Which part of the target does the binder cover? It is a surface built from helical segments and loops, where nonpolar side chains and a tryptophan lie close to a stretch rich in glycine and charged residues. The target is a DUF4365 domain-containing protein from Gammaproteobacteria, and the binder is a minibinder of 71 residues. Structures and outcomes alike are model predictions here, not experimental findings, and whether any of these designs really binds is unknown.

Target sequence: MYTSDEIYIWFRDNLKRKLENTSIEDFSNAWSNGLANKTNFYRQFFEGLVDGSSRFIGYEQFRIDITIYDQEQIPLVLIETENNHQDASTEVDQLCCFHAPLKVLVLSCAWYDSEREKWLHHWQKIIEKYNAAYPTNSKFCIVVGEWGRGKPDDEILRYYLITLSSNGSIFEDLVWQLQ
Starting binder sequence: MEKDENYLYLYDEETGEEIVLDLNDPDFDEQFAAVADRFTRAEFKKYASHLDDENFDRVMGLALKEFAKRQ

Predicted complex (target, then binder):
Amino acid sequence: MYTSDEIYIWFRDNLKRKLENTSIEDFSNAWSNGLANKTNFYRQFFEGLVDGSSRFIGYEQFRIDITIYDQEQIPLVLIETENNHQDASTEVDQLCCFHAPLKVLVLSCAWYDSEREKWLHHWQKIIEKYNAAYPTNSKFCIVVGEWGRGKPDDEILRYYLITLSSNGSIFEDLVWQLQ
Amino acid sequence: MEKDENYLYLYDEETGEEIVLDLNDPDFDEQFAAVADRFTRAEFKKYASHLDDENFDRVMGLALKEFAKRQ
């Protein structure tokens, strides 16, 4: 029997490995031209996390963009991709309505830090509302791809992982920067 | 002076040249590609800072695309 901690650690470690092994050409194809490119990128990207023997991937099942399953077709990770942070609250609501040890919002956005803090707080409140009504051991995390808008550094395109804990803590891991 | 959100204002610090590109021009992407090798992605991040989210993402994506071609 697997736990949310085990699934989270597996996901985080494989996310980091996949980011490290993705070429600048693949990132540029995803990020250079429109929403469809990012959606197709993430489908192919997350296919690289599964081995096809113990874990499997599916698309558009019960209107969830991407689902990772075990050998018995039990969902382990539910993934929604969103390319506009202003529209992502619907995906947070949706993810909270389904059973899986790990729920992931993948966000590709052009926000400033002040917008980031506002939206993280808002989504955390949604998650807390659901957890108060329907207690769960699920973990909720957010994979953010962004340009680092407003930051005084030379690093362009970065990905990081944010975990929203059940006790209201927000924990951020920086998993990768392009360059 | 306040920058217009419909325009990308590029400044080549070595030559003093100012280049102004209209984001609503149907040829914007081609015009951007024609000058992209004169600037770094970090410089485009700076020059795009006044744009709305959609146009900032567009410019940064085009900048990444142009640098990927040079690799």

How does the starting design hold this surface in the model? It uses helix 2, helix 3 and the loop between them. On helix 2, binder K45 forms a salt bridge with the target's D153 and also hydrogen-bonds to that residue's backbone. The backbones of binder S49 and L51 hydrogen-bond to the target's R149. On helix 3, D53 pairs with R149 and F56 lies against W147 and R149, while D57 pairs with K38. Further along, M60 meets W147, and L64 sits among I24, S28, W147 and L178.

Each candidate below alters the template, meaning the best design so far. A candidate that improves on it becomes the next template.

## Leucine 64 to arginine

What happens when a long, charged side chain replaces a nonpolar one on helix 3, in L64→R?

The candidate is a poorer predicted binder, and the template stays as it is. L64 rests against the target's I24, S28, W147 and L178. R64 keeps only W147 from that group, though it gains a salt bridge with the target's E155. Elsewhere, binder D53 picks up the target's N84, while F56 and M60 lose their contact with W147. A likely reason is that a charged side chain replaces poorly the nonpolar contact with I24 and L178, and the new salt bridge does not make up for it.

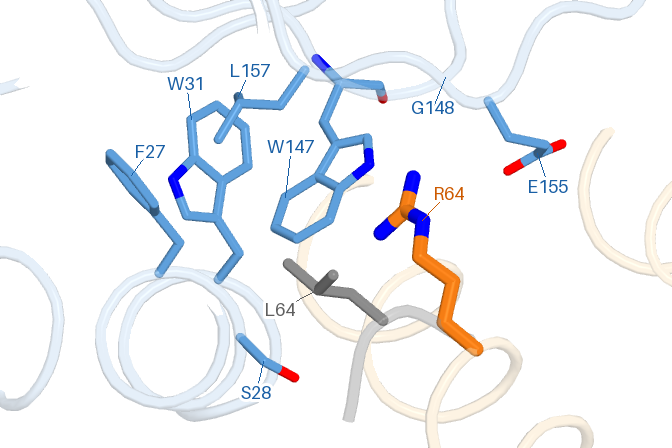
L64→R on the binder, with the old side chain in gray, the new one in orange and target residues including W147, E155, F27 and S28 in blue. In every panel, a dashed line is a polar contact in that particular model; some don't hold up in repeat predictions, and the text doesn't count them.

## Glycine 61 to isoleucine

Can helix 3 carry a bulky side chain at position 61, where the template has none? The substitution is G61→I.

The calculation strongly disfavors it, and the template is kept. G61 makes only light contact with the target's W31, S32 and W147. With I61 the model no longer places the binder reliably, so no new contacts can be read. Since this is the only substitution, the large drop belongs to it. Isoleucine is much bigger than glycine, and the probable problem is a lack of room beside the target.

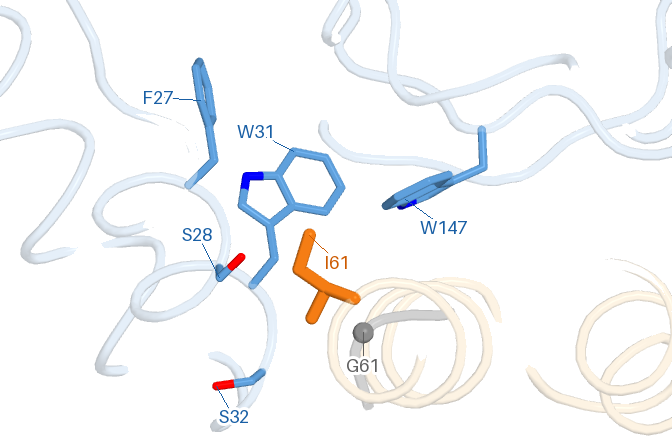
G61→I on the binder, with the target's F27, S28, W31, S32 and W147.

## Positions 41, 45, 49 and 61

What if three helix 2 residues and one on helix 3 change together: R41→L, K45→E, S49→E and G61→S?

This candidate is a far poorer predicted binder, so nothing is carried forward. In the template, K45 pairs with the target's D153, S49 offers a backbone hydrogen bond to R149, G61 has slight contact with W31, S32 and W147, and R41 has no lasting contact. The model gives the new version no dependable placement. K45→E may contribute, because it sets a negative charge where a positive one had faced D153, but the four effects cannot be separated.

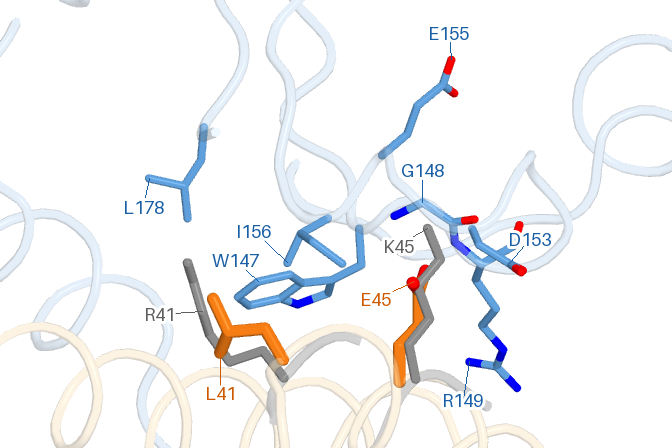
K45→E and R41→L on the binder, with target residues including W147, R149, D153 and E155.

## Positions 41, 45, 56 and 71

Does the interface accept R41→K, K45→Y, F56→P and Q71→R at once?

No: the calculation disfavors the set by a wide margin, and the template stands. Neither R41 nor Q71 has a steady partner on the target. The other two do: K45 holds D153, and F56 lies against W147 and R149. No trustworthy pose comes back for the candidate. Tyrosine lacks the positive charge that lysine offers D153, which is one possible cause, though F56→P changes a contact residue too.

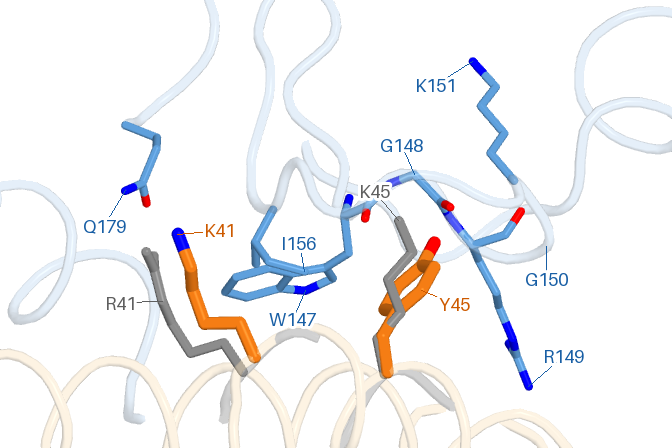
K45→Y and R41→K laid onto the earlier design's pose, with target residues including W147, R149, K151 and I156.

## Positions 45, 56, 62 and 64

How does the template respond to K45→E, F56→M, L62→M and L64→I, three of which exchange one nonpolar residue for another?

It becomes a far poorer predicted binder, and the substitutions are dropped. K45 and F56 hold D153 and the W147–R149 area of the target, L64 touches I24, S28, W147 and L178, and L62 only grazes S32. The model cannot settle on a position for the new version. The reversed charge of K45→E is again a plausible contributor, but this candidate does not isolate it.

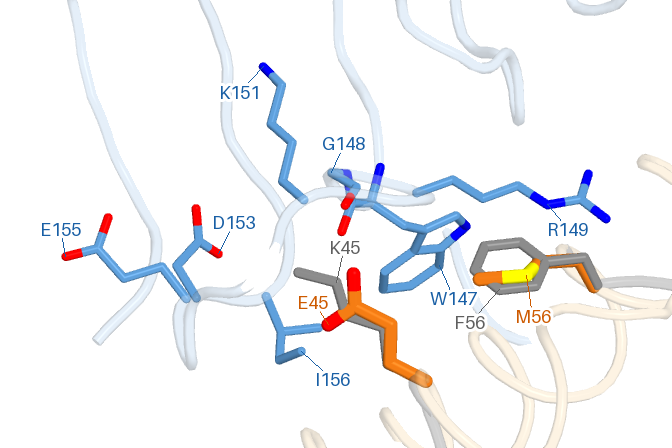
K45→E and F56→M laid onto the earlier design's pose, with target residues including W147, R149, D153 and E155.

## Methionine 60 to asparagine

M60 lies against the target's W147. Is a smaller, polar residue a fair exchange there, in M60→N?

The candidate is a better predicted binder, and N60 enters the template. N60 still lies against W147, so the direct contact is much the same. The differences appear nearby: binder A42 now meets the target's D153, the K45 side chain hydrogen-bonds to the backbone of P152, and D57 reaches W147. The smaller side chain may let the binder settle closer, but the contacts alone do not prove that.

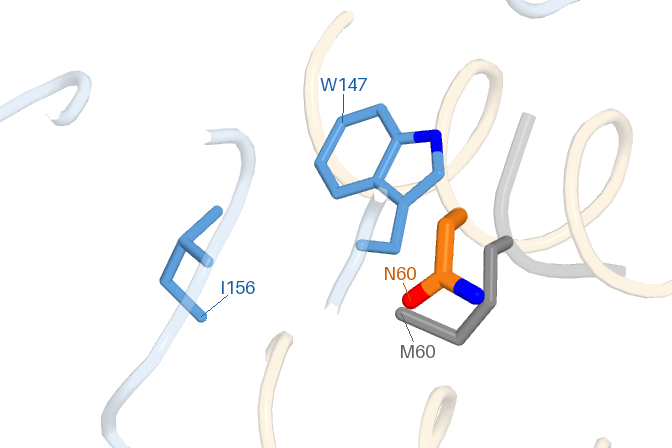
M60→N on the binder, with the target's W147 and I156.

## Positions 42, 53, 60 and 67

What follows from A42→R, D53→E, N60→M and F67→I, a set that puts methionine back at position 60?

A far poorer predicted binder follows, and the template keeps N60. Before the change, A42 touches the target's D153, D53 pairs with R149 and meets A110, and N60 rests on W147, while F67 has no stable contact. Afterward the pose is too uncertain to interpret. D53→E keeps the negative charge, so lost charge cannot be the explanation at that position. The contacts do not show which substitution does the harm.

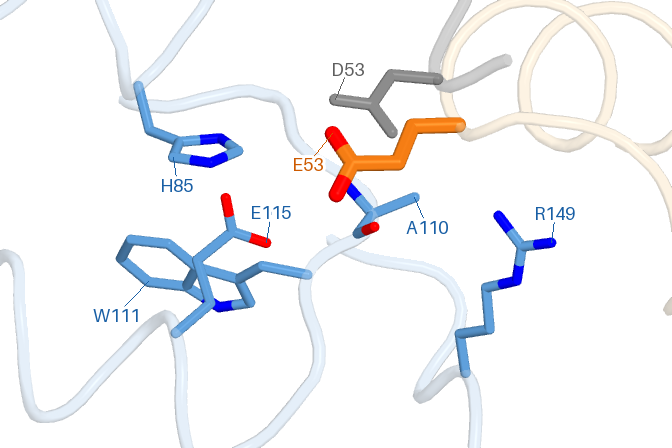
D53→E on the binder, with target residues including H85, A110, E115 and R149.

## Positions 42, 45, 52 and 61

Can polar side chains serve at four places together, through A42→N, K45→H, D52→Q and G61→Q?

The calculation finds this much worse, and the template is unchanged. The K45 side chain now hydrogen-bonds to the backbone of the target's W147, G148, P152 and E155, and A42 touches D153. D52 and G61 contribute only faint contacts. None of this can be traced in the candidate, which lacks a reliable pose. Histidine is shorter than lysine and may not reach the same partners, though three other substitutions share the result.

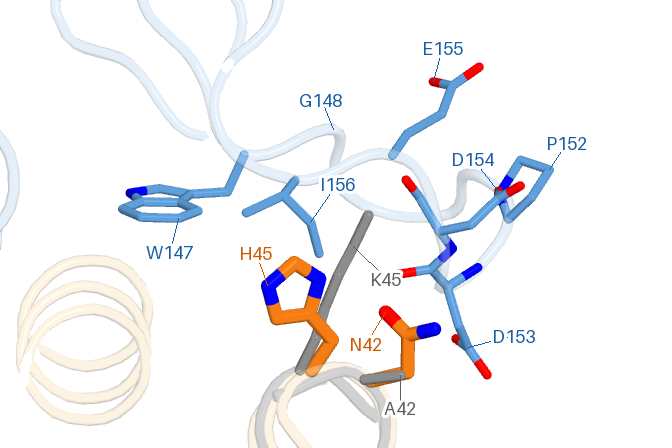
K45→H and A42→N laid onto the earlier design's pose, with target residues including W147, P152, D153 and E155.

## Glutamate 54 to aspartate

Does shortening an acidic side chain at the edge of the interface matter, in E54→D?

Hardly: the candidate is predicted to bind about as well as the template, which stays in place. E54 only brushes the target's G34, and D54 has no steady contact at all. Binder A68 gains a contact with the target's I24. The charge is unchanged and little contact was at stake, which probably explains the even result.

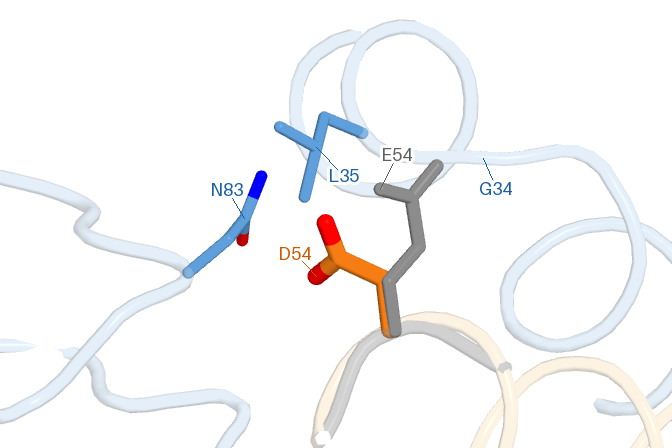
E54→D on the binder, with the target's G34, L35 and N83.

## Positions 51, 53, 57 and 62

What becomes of the interface when two acidic residues go, in a set made of L51→M, D53→G, D57→M and L62→A?

It is a far poorer predicted binder, and the template remains. D53 and D57 form salt bridges with the target's R149 and K38, L51 gives R149 a backbone hydrogen bond, and L62 lies against S32. The model offers no dependable arrangement for the replacements. Neither glycine nor methionine can form a salt bridge, so lost charge pairing is a reasonable suspect, shared with the changes at 51 and 62.

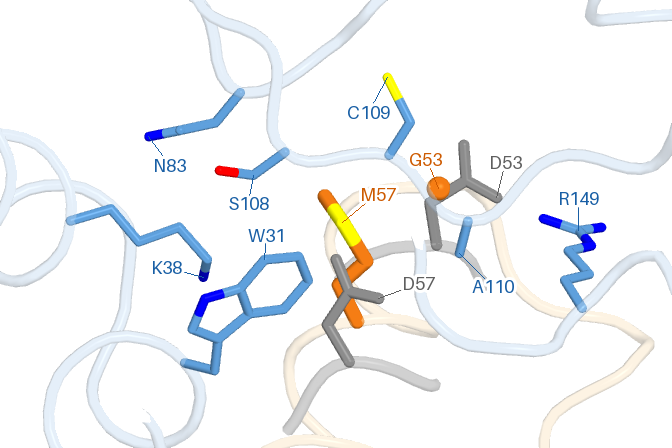
D57→M and D53→G on the binder, with target residues including W31, K38, A110 and R149.

## Positions 41, 45, 54 and 57

Two of these four keep their charge: R41→K, K45→I, E54→K and D57→E. Is that enough?

It is not, since the calculation strongly disfavors the candidate and the template holds. R41 now touches the target's I156, K45 hydrogen-bonds to several backbone groups, and D57 pairs with K38 while lying against W31 and W147. E54 adds little. The new pose is not reliable enough to compare. Isoleucine cannot make the hydrogen bonds that the lysine side chain makes, a likely but unisolated part of the loss.

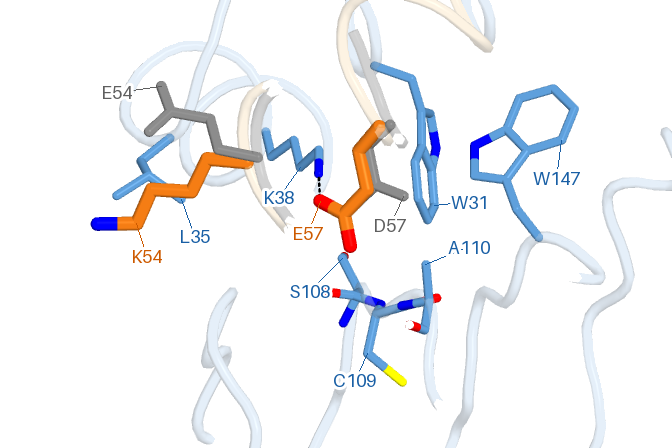
D57→E and E54→K on the binder, with target residues including W31, K38, A110 and W147.

## Positions 49, 53, 54 and 62

How well do S49→N, D53→E, E54→A and L62→Y work in combination?

Poorly: this is a far poorer predicted binder, and none of it is kept. D53 pairs with the target's R149, L62 lies against S32, and E54 merely skims G34. S49 reaches R149 through its backbone, which any residue could in principle supply. No firm placement emerges for the candidate. Tyrosine is larger than leucine and may crowd the surface at S32, but the contacts cannot assign the blame.

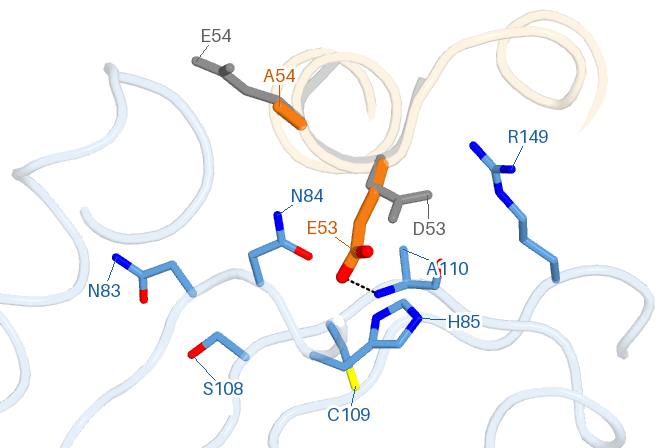
D53→E and E54→A on the binder, with target residues including N83, H85, A110 and R149.

## Phenylalanine 56 to glutamine

F56 touches the target's A110, W147 and R149. What does F56→Q do by itself?

It makes a far poorer predicted binder, and F56 stays in the template. The model can no longer position the binder with confidence, so any contacts of Q56 are unknown. With no other substitution present, the whole loss traces to this position. Glutamine is polar and has no aromatic ring, so it probably cannot replace phenylalanine against W147.

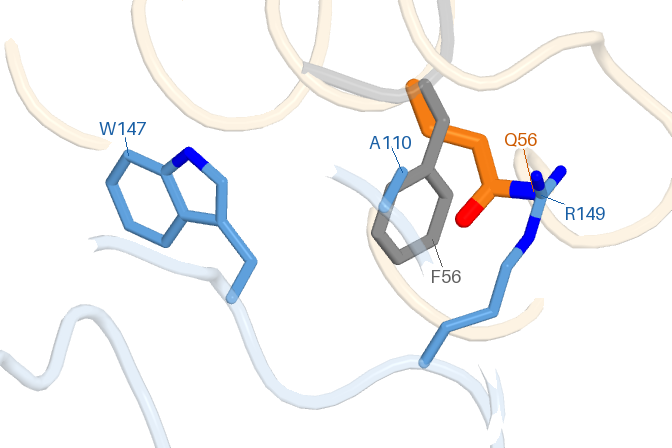
F56→Q laid onto the earlier design's pose, with the target's A110, W147 and R149.

## Positions 42, 46, 51 and 62

Would A42→I, K46→R, L51→F and L62→D suit the template?

The calculation says no, by a large margin, and the template is retained. A42 touches the target's D153, L51 supplies its backbone hydrogen bond to R149, and L62 rests against S32. K46 has no lasting partner. The candidate has no pose firm enough to read. L62→D puts a charge where a nonpolar side chain had been, which may hurt, but the other three changes could matter as much.

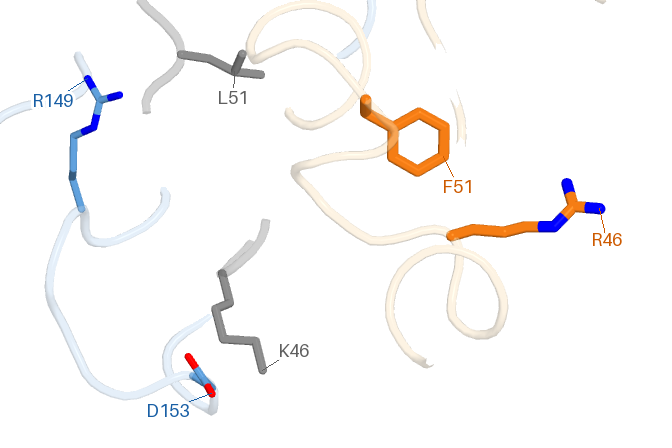
L51→F and K46→R laid onto the earlier design's pose, with the target's R149 and D153.

## Positions 49, 54, 57 and 58

What do S49→R, E54→D, D57→N and R58→I achieve together?

They give a better predicted binder, and all four enter the template. R49 keeps the backbone hydrogen bond to the target's R149, while its side chain adds hydrogen bonds to the backbone of K151 and a salt bridge with D153. N57 loses the pairing with K38 but still lies against W31 and W147. I58 rests on S32, D54 only skims N83, and binder K45 and K46 now touch D153. The positive charge of R49 suits D153 and probably helps. Still, the gain belongs to the group, although E54→D alone made no real difference earlier.

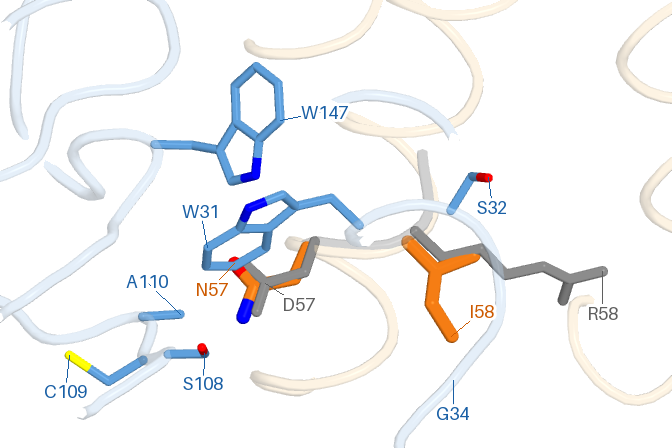
D57→N and R58→I on the binder, with target residues including W31, S32, A110 and W147.

## Positions 41, 42, 60 and 67

Can R41→Q, A42→L, N60→A and F67→M improve on the new template?

They cannot, according to the calculation, which rates the result far poorer, and the template is untouched. R41 touches the target's I156, A42 meets D153, N60 lies against W147, and F67 has a faint contact with I24. The replacements come without a believable pose. Leucine is bulkier than alanine and nonpolar beside a charged D153, one possible cause among four.

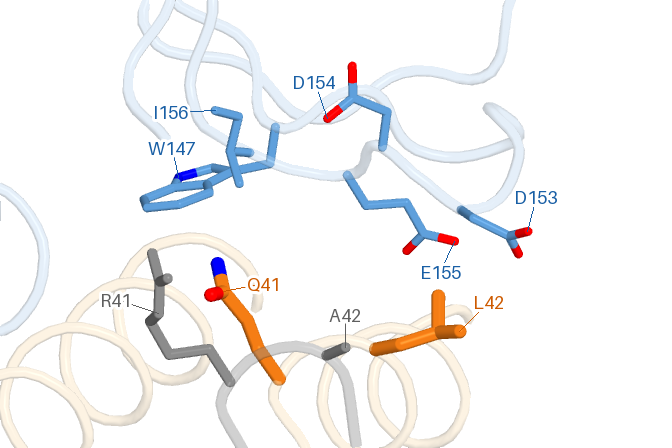
A42→L and R41→Q on the binder, with target residues including W147, D153, E155 and I156.

## Phenylalanine 44 to leucine

F44 sits on helix 2 without a steady contact on the target. Does F44→L change anything?

Very little: predicted binding is about the same, and the template keeps F44. L44 has no lasting contact either. With no target partner before or after, the level result is unsurprising.

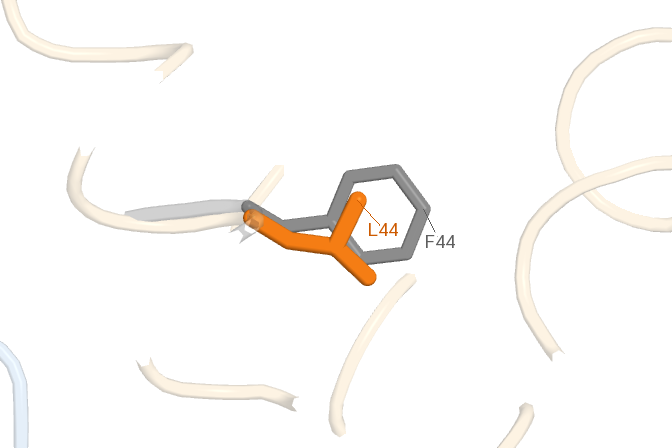
F44→L on the binder, with no target residue close enough to be drawn.

## The final design

Which design is the overall best? It is the start with M60→N, S49→R, E54→D, D57→N and R58→I, and it is a far better predicted binder than the start.

Final binder sequence: MEKDENYLYLYDEETGEEIVLDLNDPDFDEQFAAVADRFTRAEFKKYARHLDDDNFNIVNGLALKEFAKRQ

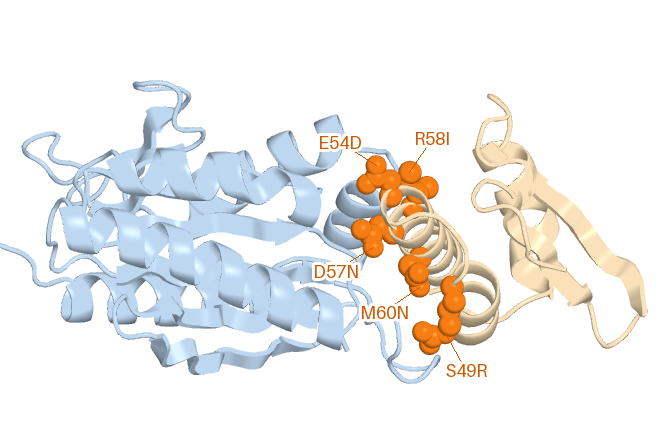
The whole final complex, with the target in pale blue, the binder in pale orange and the side chains that differ from the start as orange spheres.

## What this target wants from a binder

Which positions carry the interface? On helix 3, the predictions favor an aromatic residue at 56, against the target's W147, R149 and A110: glutamine alone brings a large loss, and proline and methionine fail within groups. Position 64 favors nonpolar leucine near I24 and L178, since arginine alone is worse. Position 61 favors glycine: isoleucine alone fails badly, as do groups containing serine or glutamine. At 60, asparagine beats methionine against W147.

Where does charge help? Near the target's D153, lysine at 45 and arginine at 49 fit well. Every group replacing K45 fails, and the arginine arrives within a successful group, so both lessons are likely rather than isolated. An aspartate at 53 pairs with R149, and groups with glutamate or glycine there fail. At 57, asparagine belongs to the successful group, so the salt bridge with K38 appears dispensable.

What is best avoided? The predictions advise against bulk at 61, loss of the ring at 56 and a charge at 64. Changes at 42, 51 and 62 appear only in failing groups, so caution is sensible there, though no single culprit is known. Positions 44 and 54 tolerate the mild substitutions tried alone, F44→L and E54→D, and seem freer to vary.